Residue replacements in a nanobody designed against a Silvanigrella 4,5-dioxygenase

The target was a 4,5-dioxygenase from Silvanigrella, or possibly one domain of it: MTIIKEVSIEEIDSYHAHVYYEMHNGFEAAKALAQLISNRFQNIIVSNLFDKPVGPHPVPMFEADFSIETFHTFVPWLMLNRQNLNILIHPNTKDMYADHLIFPIWLGNKLELNEEFLRISSNVLKNTTPKERLELM

The starting binder was a nanobody of 117 residues: QVQLQESGGGLVQPGGSLRLSCAASGSVSDTDLMGWYRQAPGKQREPVAISAGTDRTNYAEPVKGRFTISRDNAQNKVYLQMNSLKPEDTAVYYCWLLRLKTKEESWGQGTQVTVSS

Structure prediction before any mutation:
């Protein structure tokens, strides 16, 4: 009999949503979505729109950082309003690799993240403090 | 904007060694990631070795045990010692920095490493 060892949701510090686009396709929709998020949700931190892939992301994106309390209103809103953009939603735990590759929700199409970057960087960041991990946001 | 300048590339026979150096033009925080990527002809750029601070490092599997990343805090430099080089290590090697606070990413111009007999 398989025994499932439960992981506590208290491991979750916050969430990210990464909204993906290409500079030549989807950028204007992403910009409009970022502005709408900022207008609608005062407690969500929205990044600038990146113009190049960064970190593990295969295409440009912007990031929304939101709390556990905001999840139940924001994520359904994204399901309805994503404008055909692909969105990665993941928890922030102590395990950045699992956050991106095991624990996420994908809205739209799943993209291929740079898994080797995640494997390498997760190990070098493993013993960071919660404060240092927030700077990844 | 941090500027990164690599040096130390070249031609070497299989089994040989090279040491790459990268100088950063500005201050680098202990929470910044620094390291090396490489790009072989016809392939995508891939991470090779990454560090945070002076003592937290990790490597891509093909280079584990052969390559060592290290850092000189006093000079704002990062190094890649490459031992037991193989023809498949032939690539342009790029110094790389990611500021975690701002997600600002910086790349060097690249230095060619060629491993051939």
């Amino acid at each position: 009999m398989t025994i499932i060892k439960e992981v506590s949701i208290e491991e979750i510090d916050s969430y990210h949503a990464h909204v993906y686009y290409e500079m030549h396709n989807g950028f204007e929709a992403a910009k409009a979505l970022a502005q709408l998020i900022s207008n609608r949700f005062q407690n969500i931190i929205v990044s600038n729109l990146f113009d190049k892939p960064v970190g593990p992301h295969p295409v440009p994106m912007f990031e929304a950082d939101f709390s556990i309390e905001t999840f139940h209103t924001f994520v359904p809103w994204l399901m309805l309003n994503r404008q055909n953009l692909n969105i990665l939603i993941h928890p922030n735990t102590k395990d950045m690799y699992a956050d991106h590759l095991i624990f996420p929700i994908w809205l739209g199409n799943k993209l291929e993240l740079n898994e080797e970057f995640l494997r390498i960087s997760s190990n070098v960041l493993k013993n960071t403090t919660p404060k240092e991990r927030l700077e990844l946001m | 904007q941090v500027q990164l300048q690599e040096s130390g590339g070249g031609l070497v026979q299989p089994g040989g060694s090279l040491r790459l150096s990268c100088a950063a033009s500005g201050s680098v925080s202990d929470t910044d990631l620094m390291g090396w990527y490489r790009q072989a002809p016809g392939k995508q750029r891939e991470p090779v070795a990454i560090s945070a601070g002076t003592d937290r490092t990790n490597y891509a599997e093909p280079v584990k045990g052969r390559f060592t990343i290290s850092r000189d805090n006093a000079q704002n430099k990062v190094y890649l010692q490459m031992n037991s080089l193989k023809p498949e290590d032939t690539a342009v090697y790029y110094c790389w920095l990611l500021r975690l606070k701002t997600k600002e990413e910086s790349w060097g111009q690249g230095t060619q490493v060629t491993v051939s007999s």

The site centred on a largely helical stretch near the target's C-terminus, where Phe117, Ile120, Val124 and Leu125 offered a hydrophobic surface bordered by Arg119 and Asn123. The starting nanobody covered this stretch with Leu33 of CDR1, framework Pro47, Trp96 of CDR3, and Ile50, Arg56, Asn58 and Tyr59 of CDR2. Further along CDR3, Leu100 lay against target Leu125 and Leu136, Lys103 met target Phe50 and formed a salt bridge with Glu63, and Glu105 rested on target Val54. Residues are numbered sequentially along each chain, without an antibody numbering scheme.

All structures and outcomes here came from computational prediction, and none was measured. Each trial was built on and compared with the best design so far, called the current lead.

Trial 1 changed asparagine 58 to leucine in the binder's CDR2, and was expected to hurt badly. The asparagine had sat against target Ile120 and Asn123, whereas the leucine variant could not be placed on the target with confidence. Leucine is close to asparagine in size but has no hydrogen-bonding groups on its side chain, which suggests that this border of the hydrophobic surface needed a polar partner. The starting design remained the current lead.

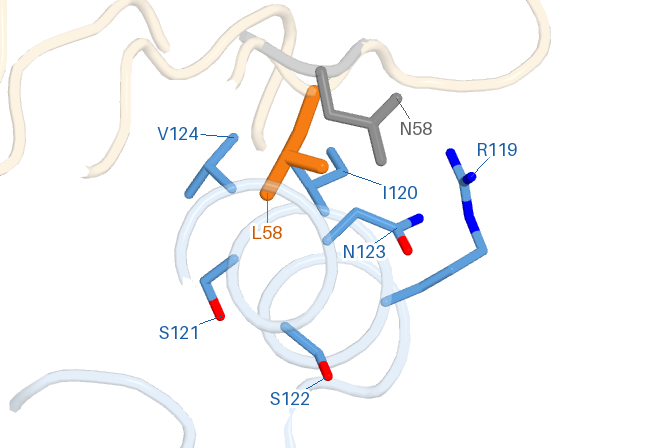
Asparagine 58 to leucine, overlaid on the earlier design's pose, with the old side chain in gray, the new one in orange and target residues Arg119 through Val124 in blue. Only one of the repeated predictions is pictured each time, with dashes for its possible hydrogen bonds; the text counts only contacts that most of the models share.

In trial 2, leucine 98 to asparagine in CDR3 was also expected to hurt a great deal. The leucine had only grazed target Val54 and Phe117, yet without it no reliable binding mode emerged. Such light contact hardly explains so large a loss, although an amide may have been costly to bury beside those nonpolar groups. The leucine stayed.

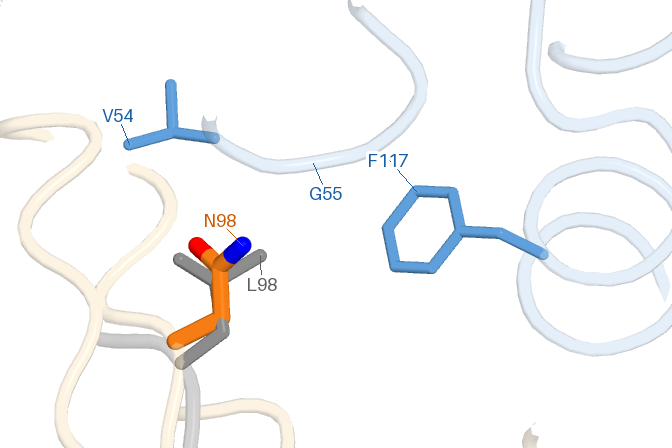
Leucine 98 to asparagine, shown with target Val54, Gly55 and Phe117.

Trial 3, leucine 33 to phenylalanine in CDR1, was expected to hurt, though less severely. Leu33 had leaned on target Leu125, and with phenylalanine the nanobody's placement became uncertain. Both side chains are hydrophobic, so the likelier difficulty was fitting a larger, rigid ring into space that had suited leucine. The replacement was dropped.

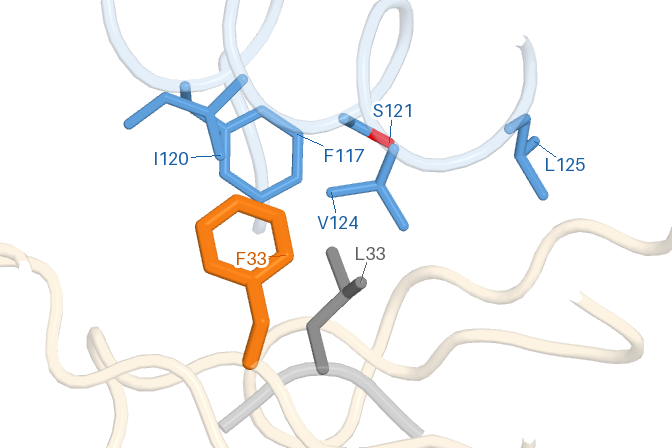
Leucine 33 to phenylalanine, with target Phe117, Ile120, Ser121, Val124 and Leu125.

Trial 4 changed aspartate 30 to asparagine, also in CDR1, and was expected to help. The aspartate had made no consistent contact with the target, and the asparagine only brushed target Leu136. The replacement removed a negative charge while keeping nearly the same shape. That may have suited a target segment carrying Glu132 and Glu135, but the contacts alone did not account for the gain. This variant became the current lead.

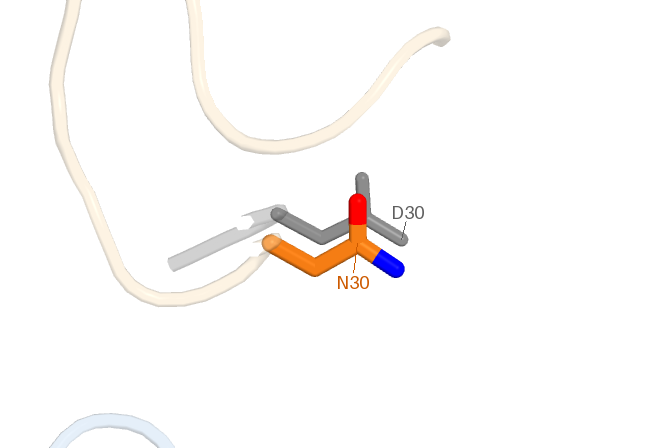
Aspartate 30 to asparagine, with no target residue near enough to be drawn.

In trial 5, glutamate 104 to aspartate in CDR3 was expected to make little difference. Neither side chain engaged the target steadily, even though the binder residues on either side belonged to the interface. Shortening it while keeping its charge apparently changed little that the target could sense, and the current lead kept Glu104.

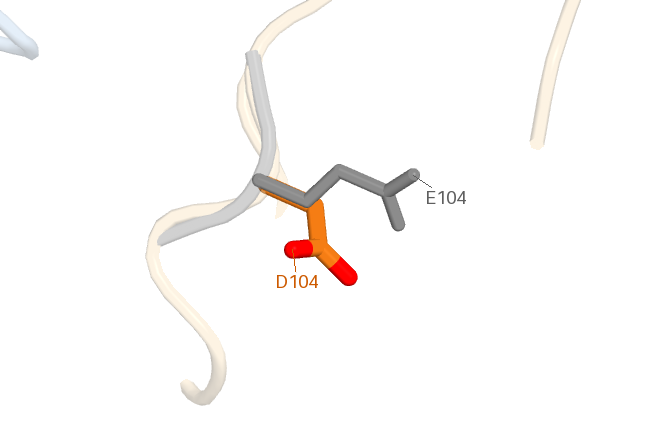
Glutamate 104 to aspartate, with the target too distant to appear.

Trial 6 took aspartate 32 to tyrosine in CDR1, a replacement expected to help greatly. Neither residue held a steady contact with the target. The new interactions appeared elsewhere: binder Arg56 gained a salt bridge with target Glu132, and binder Leu98 settled against target Phe117. The effect therefore looked indirect, perhaps arising from altered packing among the loops or from the removal of another negative charge. Tyr32 joined Asn30 in the current lead.

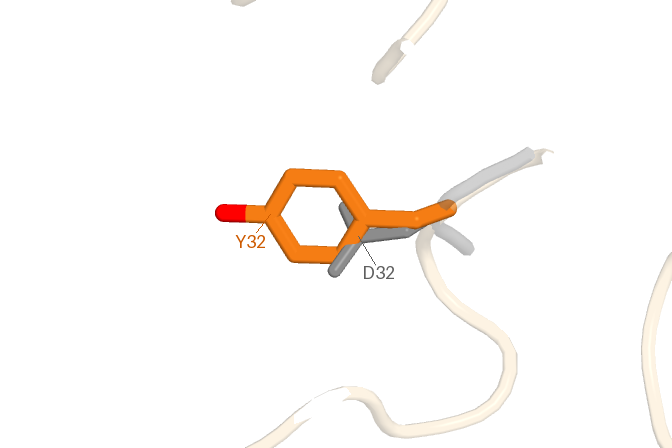
Aspartate 32 to tyrosine, with no target residue within drawing range.

Trial 7 combined arginine 56 to serine with asparagine 58 to arginine in CDR2, and the pair was expected to hurt severely. Arg56 had lain along target Val124 and Thr128, hydrogen-bonded to the backbone of Lys126 and paired with Glu132, while Asn58 had met target Ile120 and Asn123. The variant had no dependable docked position. Serine could not supply the salt bridge, and an arginine at 58 would bring bulk and positive charge near target Arg119. Either or both could have been responsible, and neither was kept.

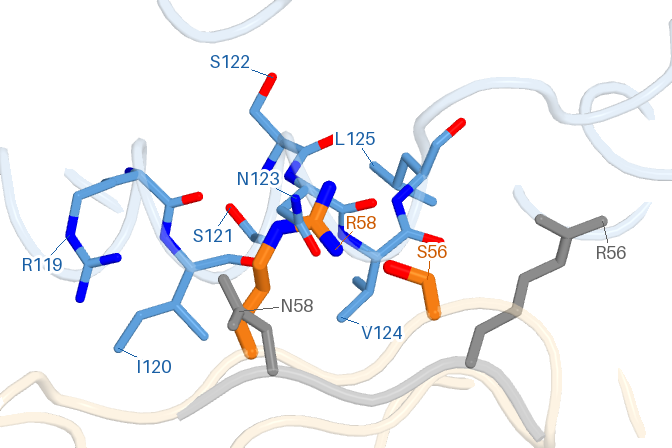
Arginine 56 to serine and asparagine 58 to arginine, overlaid on the earlier design's pose beside target Arg119 through Leu125.

Trial 8, leucine 98 to phenylalanine in CDR3, was expected neither to help nor to hurt appreciably. The ring kept the contact with target Phe117 and also reached Gly55. Elsewhere, binder Ala52 closed on target Val124, while binder Pro47 lost touch with Phe117. Target Arg119 lost both a salt bridge with binder Glu61 and an unfavorable approach by binder Lys64, so gains and losses may have cancelled. Taken with trial 2, this suggested that hydrophobic character mattered more than exact size at position 98. The current lead retained leucine.

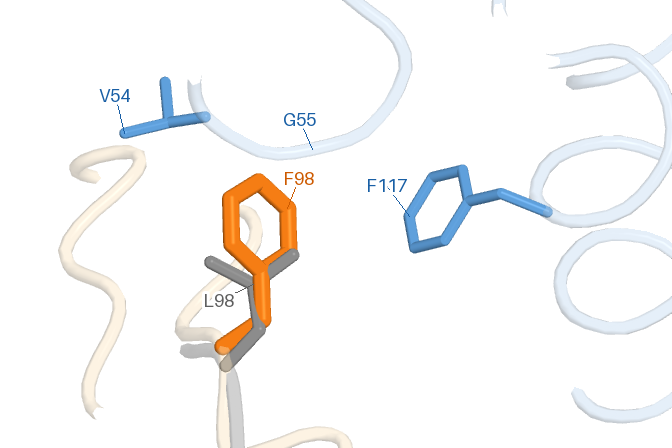
Leucine 98 to phenylalanine, shown with target Val54, Gly55 and Phe117.

In trial 9, lysine 101 to methionine in CDR3 was expected to hurt substantially. The lysine had rested against Met137, the last residue of the target sequence, and the methionine variant gave no trustworthy pose. Methionine preserves a long, flexible chain but lacks the charge. The positive charge may thus have mattered near the target's acidic C-terminal segment, although no salt bridge from Lys101 was seen. The replacement was discarded.

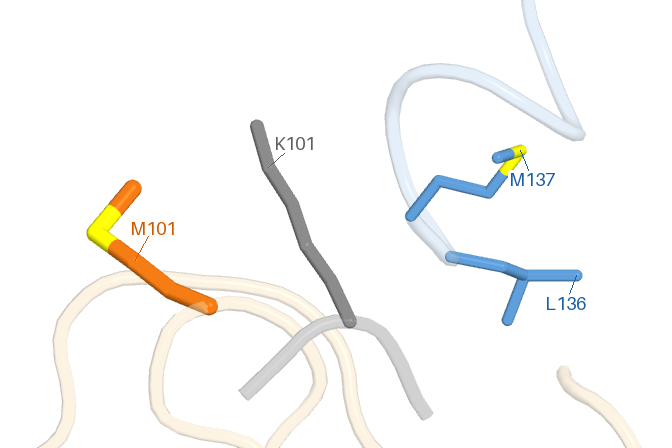
Lysine 101 to methionine, overlaid on the earlier design's pose next to target Leu136 and Met137.

Trial 10 changed asparagine 58 to histidine in CDR2 and was expected to hurt badly. Histidine kept the contact with target Ile120 but lost Asn123, and the nanobody shifted. Binder Pro47 and Ile50 came away from target Phe117, and binder Arg56 gave up its salt bridge with Glu132. Arg56 instead reached target Leu136 and the backbone of Val124, and binder Ala52 also met Val124, but these contacts evidently did not compensate. The ring probably fitted poorly against the helix, and the current lead stood.

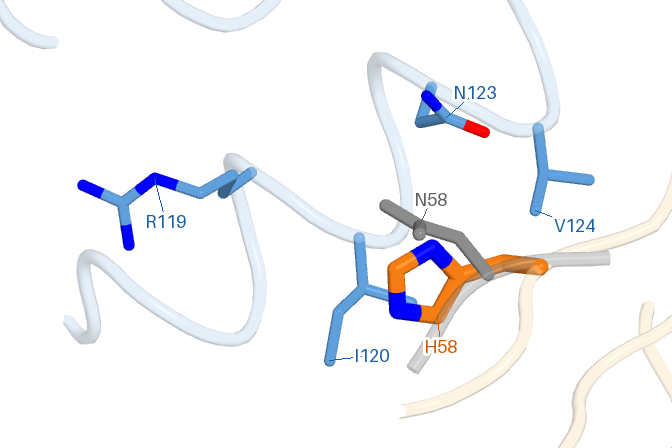
Asparagine 58 to histidine, with target Arg119, Ile120, Asn123 and Val124.

Trial 11, alanine 52 to asparagine in CDR2, was likewise expected to hurt heavily. The alanine's methyl group had been just within reach of target Val124, and with asparagine the complex could no longer be modelled confidently. A larger, polar group facing valine may have been crowded and short of hydrogen-bond partners. Alanine was retained.

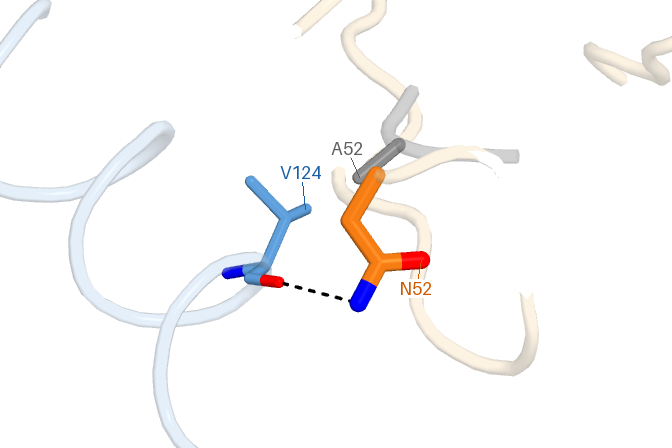
Alanine 52 to asparagine, shown with target Val124.

In trial 12, asparagine 58 to aspartate in CDR2 was expected to help. Aspartate preserved the packing against target Ile120 and Asn123, and added a hydrogen bond to Asn123 and a salt bridge with Arg119. That arginine lost its pairing with binder Glu61, so in effect it changed partners. A short polar side chain seemed to fit here where leucine and histidine had not, with a negative charge making better use of the neighboring arginine. Asp58 was carried forward with Asn30 and Tyr32.

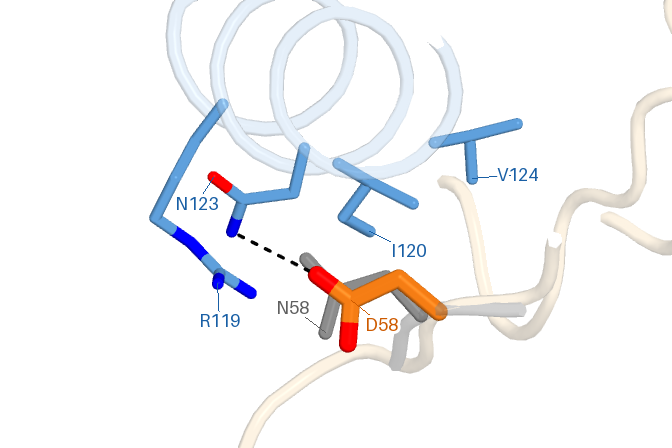
Asparagine 58 to aspartate, with target Arg119, Ile120, Asn123 and Val124.

Trial 13 took alanine 52 to methionine in CDR2, which was expected to hurt greatly. In the current lead, Ala52 now sat against target Val124. Methionine contacted Leu125 instead, and binder Leu100 picked up a contact with target Leu136. Since both a polar and a nonpolar enlargement had fared poorly, limited room opposite Val124 seemed the simplest explanation. The variant was set aside.

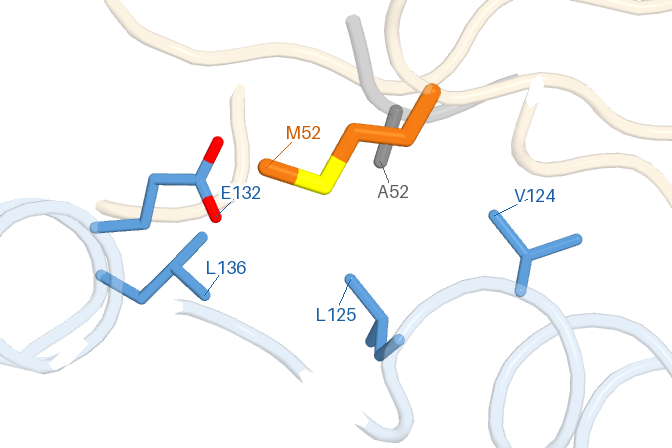
Alanine 52 to methionine, with target Val124, Leu125, Glu132 and Leu136.

Trial 14 paired alanine 52 to valine with arginine 56 to tyrosine in CDR2, and was expected to leave binding about the same. Valine held on to target Val124 and added Leu136. Tyrosine lay against target Asn127, Thr128 and Glu132, making a hydrogen bond to Glu132 in place of the salt bridge, but lacked arginine's contacts with Val124 and the Lys126 backbone. A compact valine and an uncharged residue 56 were thus tolerated together, though one replacement could have offset the other. Neither was adopted.

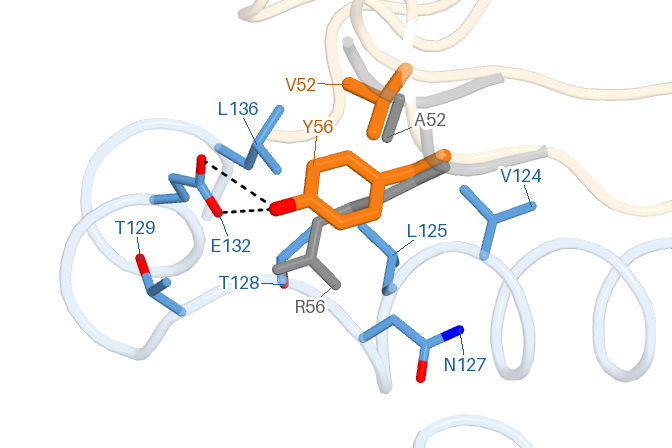
Alanine 52 to valine and arginine 56 to tyrosine, with target residues including Val124, Asn127, Thr128, Glu132 and Leu136.

Trial 15 combined arginine 56 to alanine in CDR2 with lysine 101 to arginine in CDR3, and together they were expected to help. Alanine kept contact with target Val124 and Thr128 and added Asn127, while giving up the bond to the Lys126 backbone and the salt bridge with Glu132. Binder Thr54 now engaged Glu132 through backbone and side-chain hydrogen bonds, perhaps because the smaller residue 56 let the loop approach. Arg101 kept both the positive charge and the contact with target Met137. The contributions of the two replacements could not be separated, and both entered the current lead.

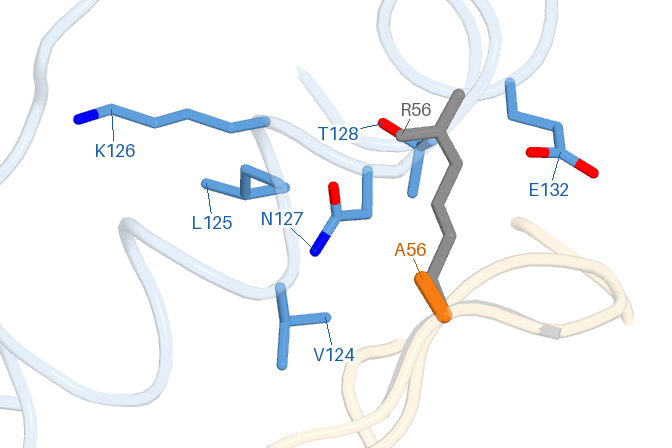
Arginine 56 to alanine, with target Val124 through Thr128 and Glu132.

The best design was the one from trial 15, carrying Asn30, Tyr32, Ala56, Asp58 and Arg101. Its interface was modelled with confidence, and its replacements together were expected to help greatly relative to the start.

Its sequence was: QVQLQESGGGLVQPGGSLRLSCAASGSVSNTYLMGWYRQAPGKQREPVAISAGTDATDYAEPVKGRFTISRDNAQNKVYLQMNSLKPEDTAVYYCWLLRLRTKEESWGQGTQVTVSS

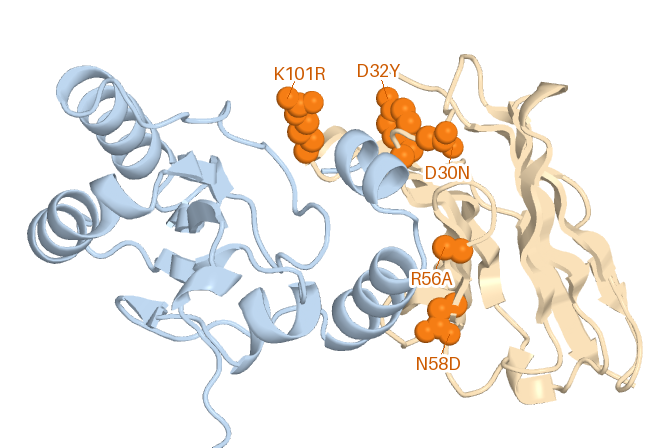
The whole final complex, with the target in pale blue, the binder in pale orange and the side chains that differ from the start as orange spheres.

For this target, the predictions favored a hydrophobic cover over Phe117, Ile120, Val124 and Leu125, supplied by binder Leu33, Pro47, Ile50, Trp96, Leu98 and Leu100. Polar contacts surrounded it: binder Asp58 with target Arg119 and Asn123, the backbone of Tyr59 with Arg119, Thr54 with Glu132, Lys103 with Glu63, and Glu105 with the backbone of Gly55.

On the binder, the predictions preferred a short polar side chain at 58, best of all aspartate, along with a small nonpolar one at 52, a hydrophobic one at 98 and a positive one at 101. Position 56 could do without arginine in the paired replacements where target Glu132 still found a hydrogen-bond partner. Asparagine at 30 and tyrosine at 32 were favored over aspartates despite little or no direct contact. The predictions argued against leucine or histidine at 58, arginine there together with serine at 56, asparagine or methionine at 52, phenylalanine at 33, asparagine at 98 and methionine at 101.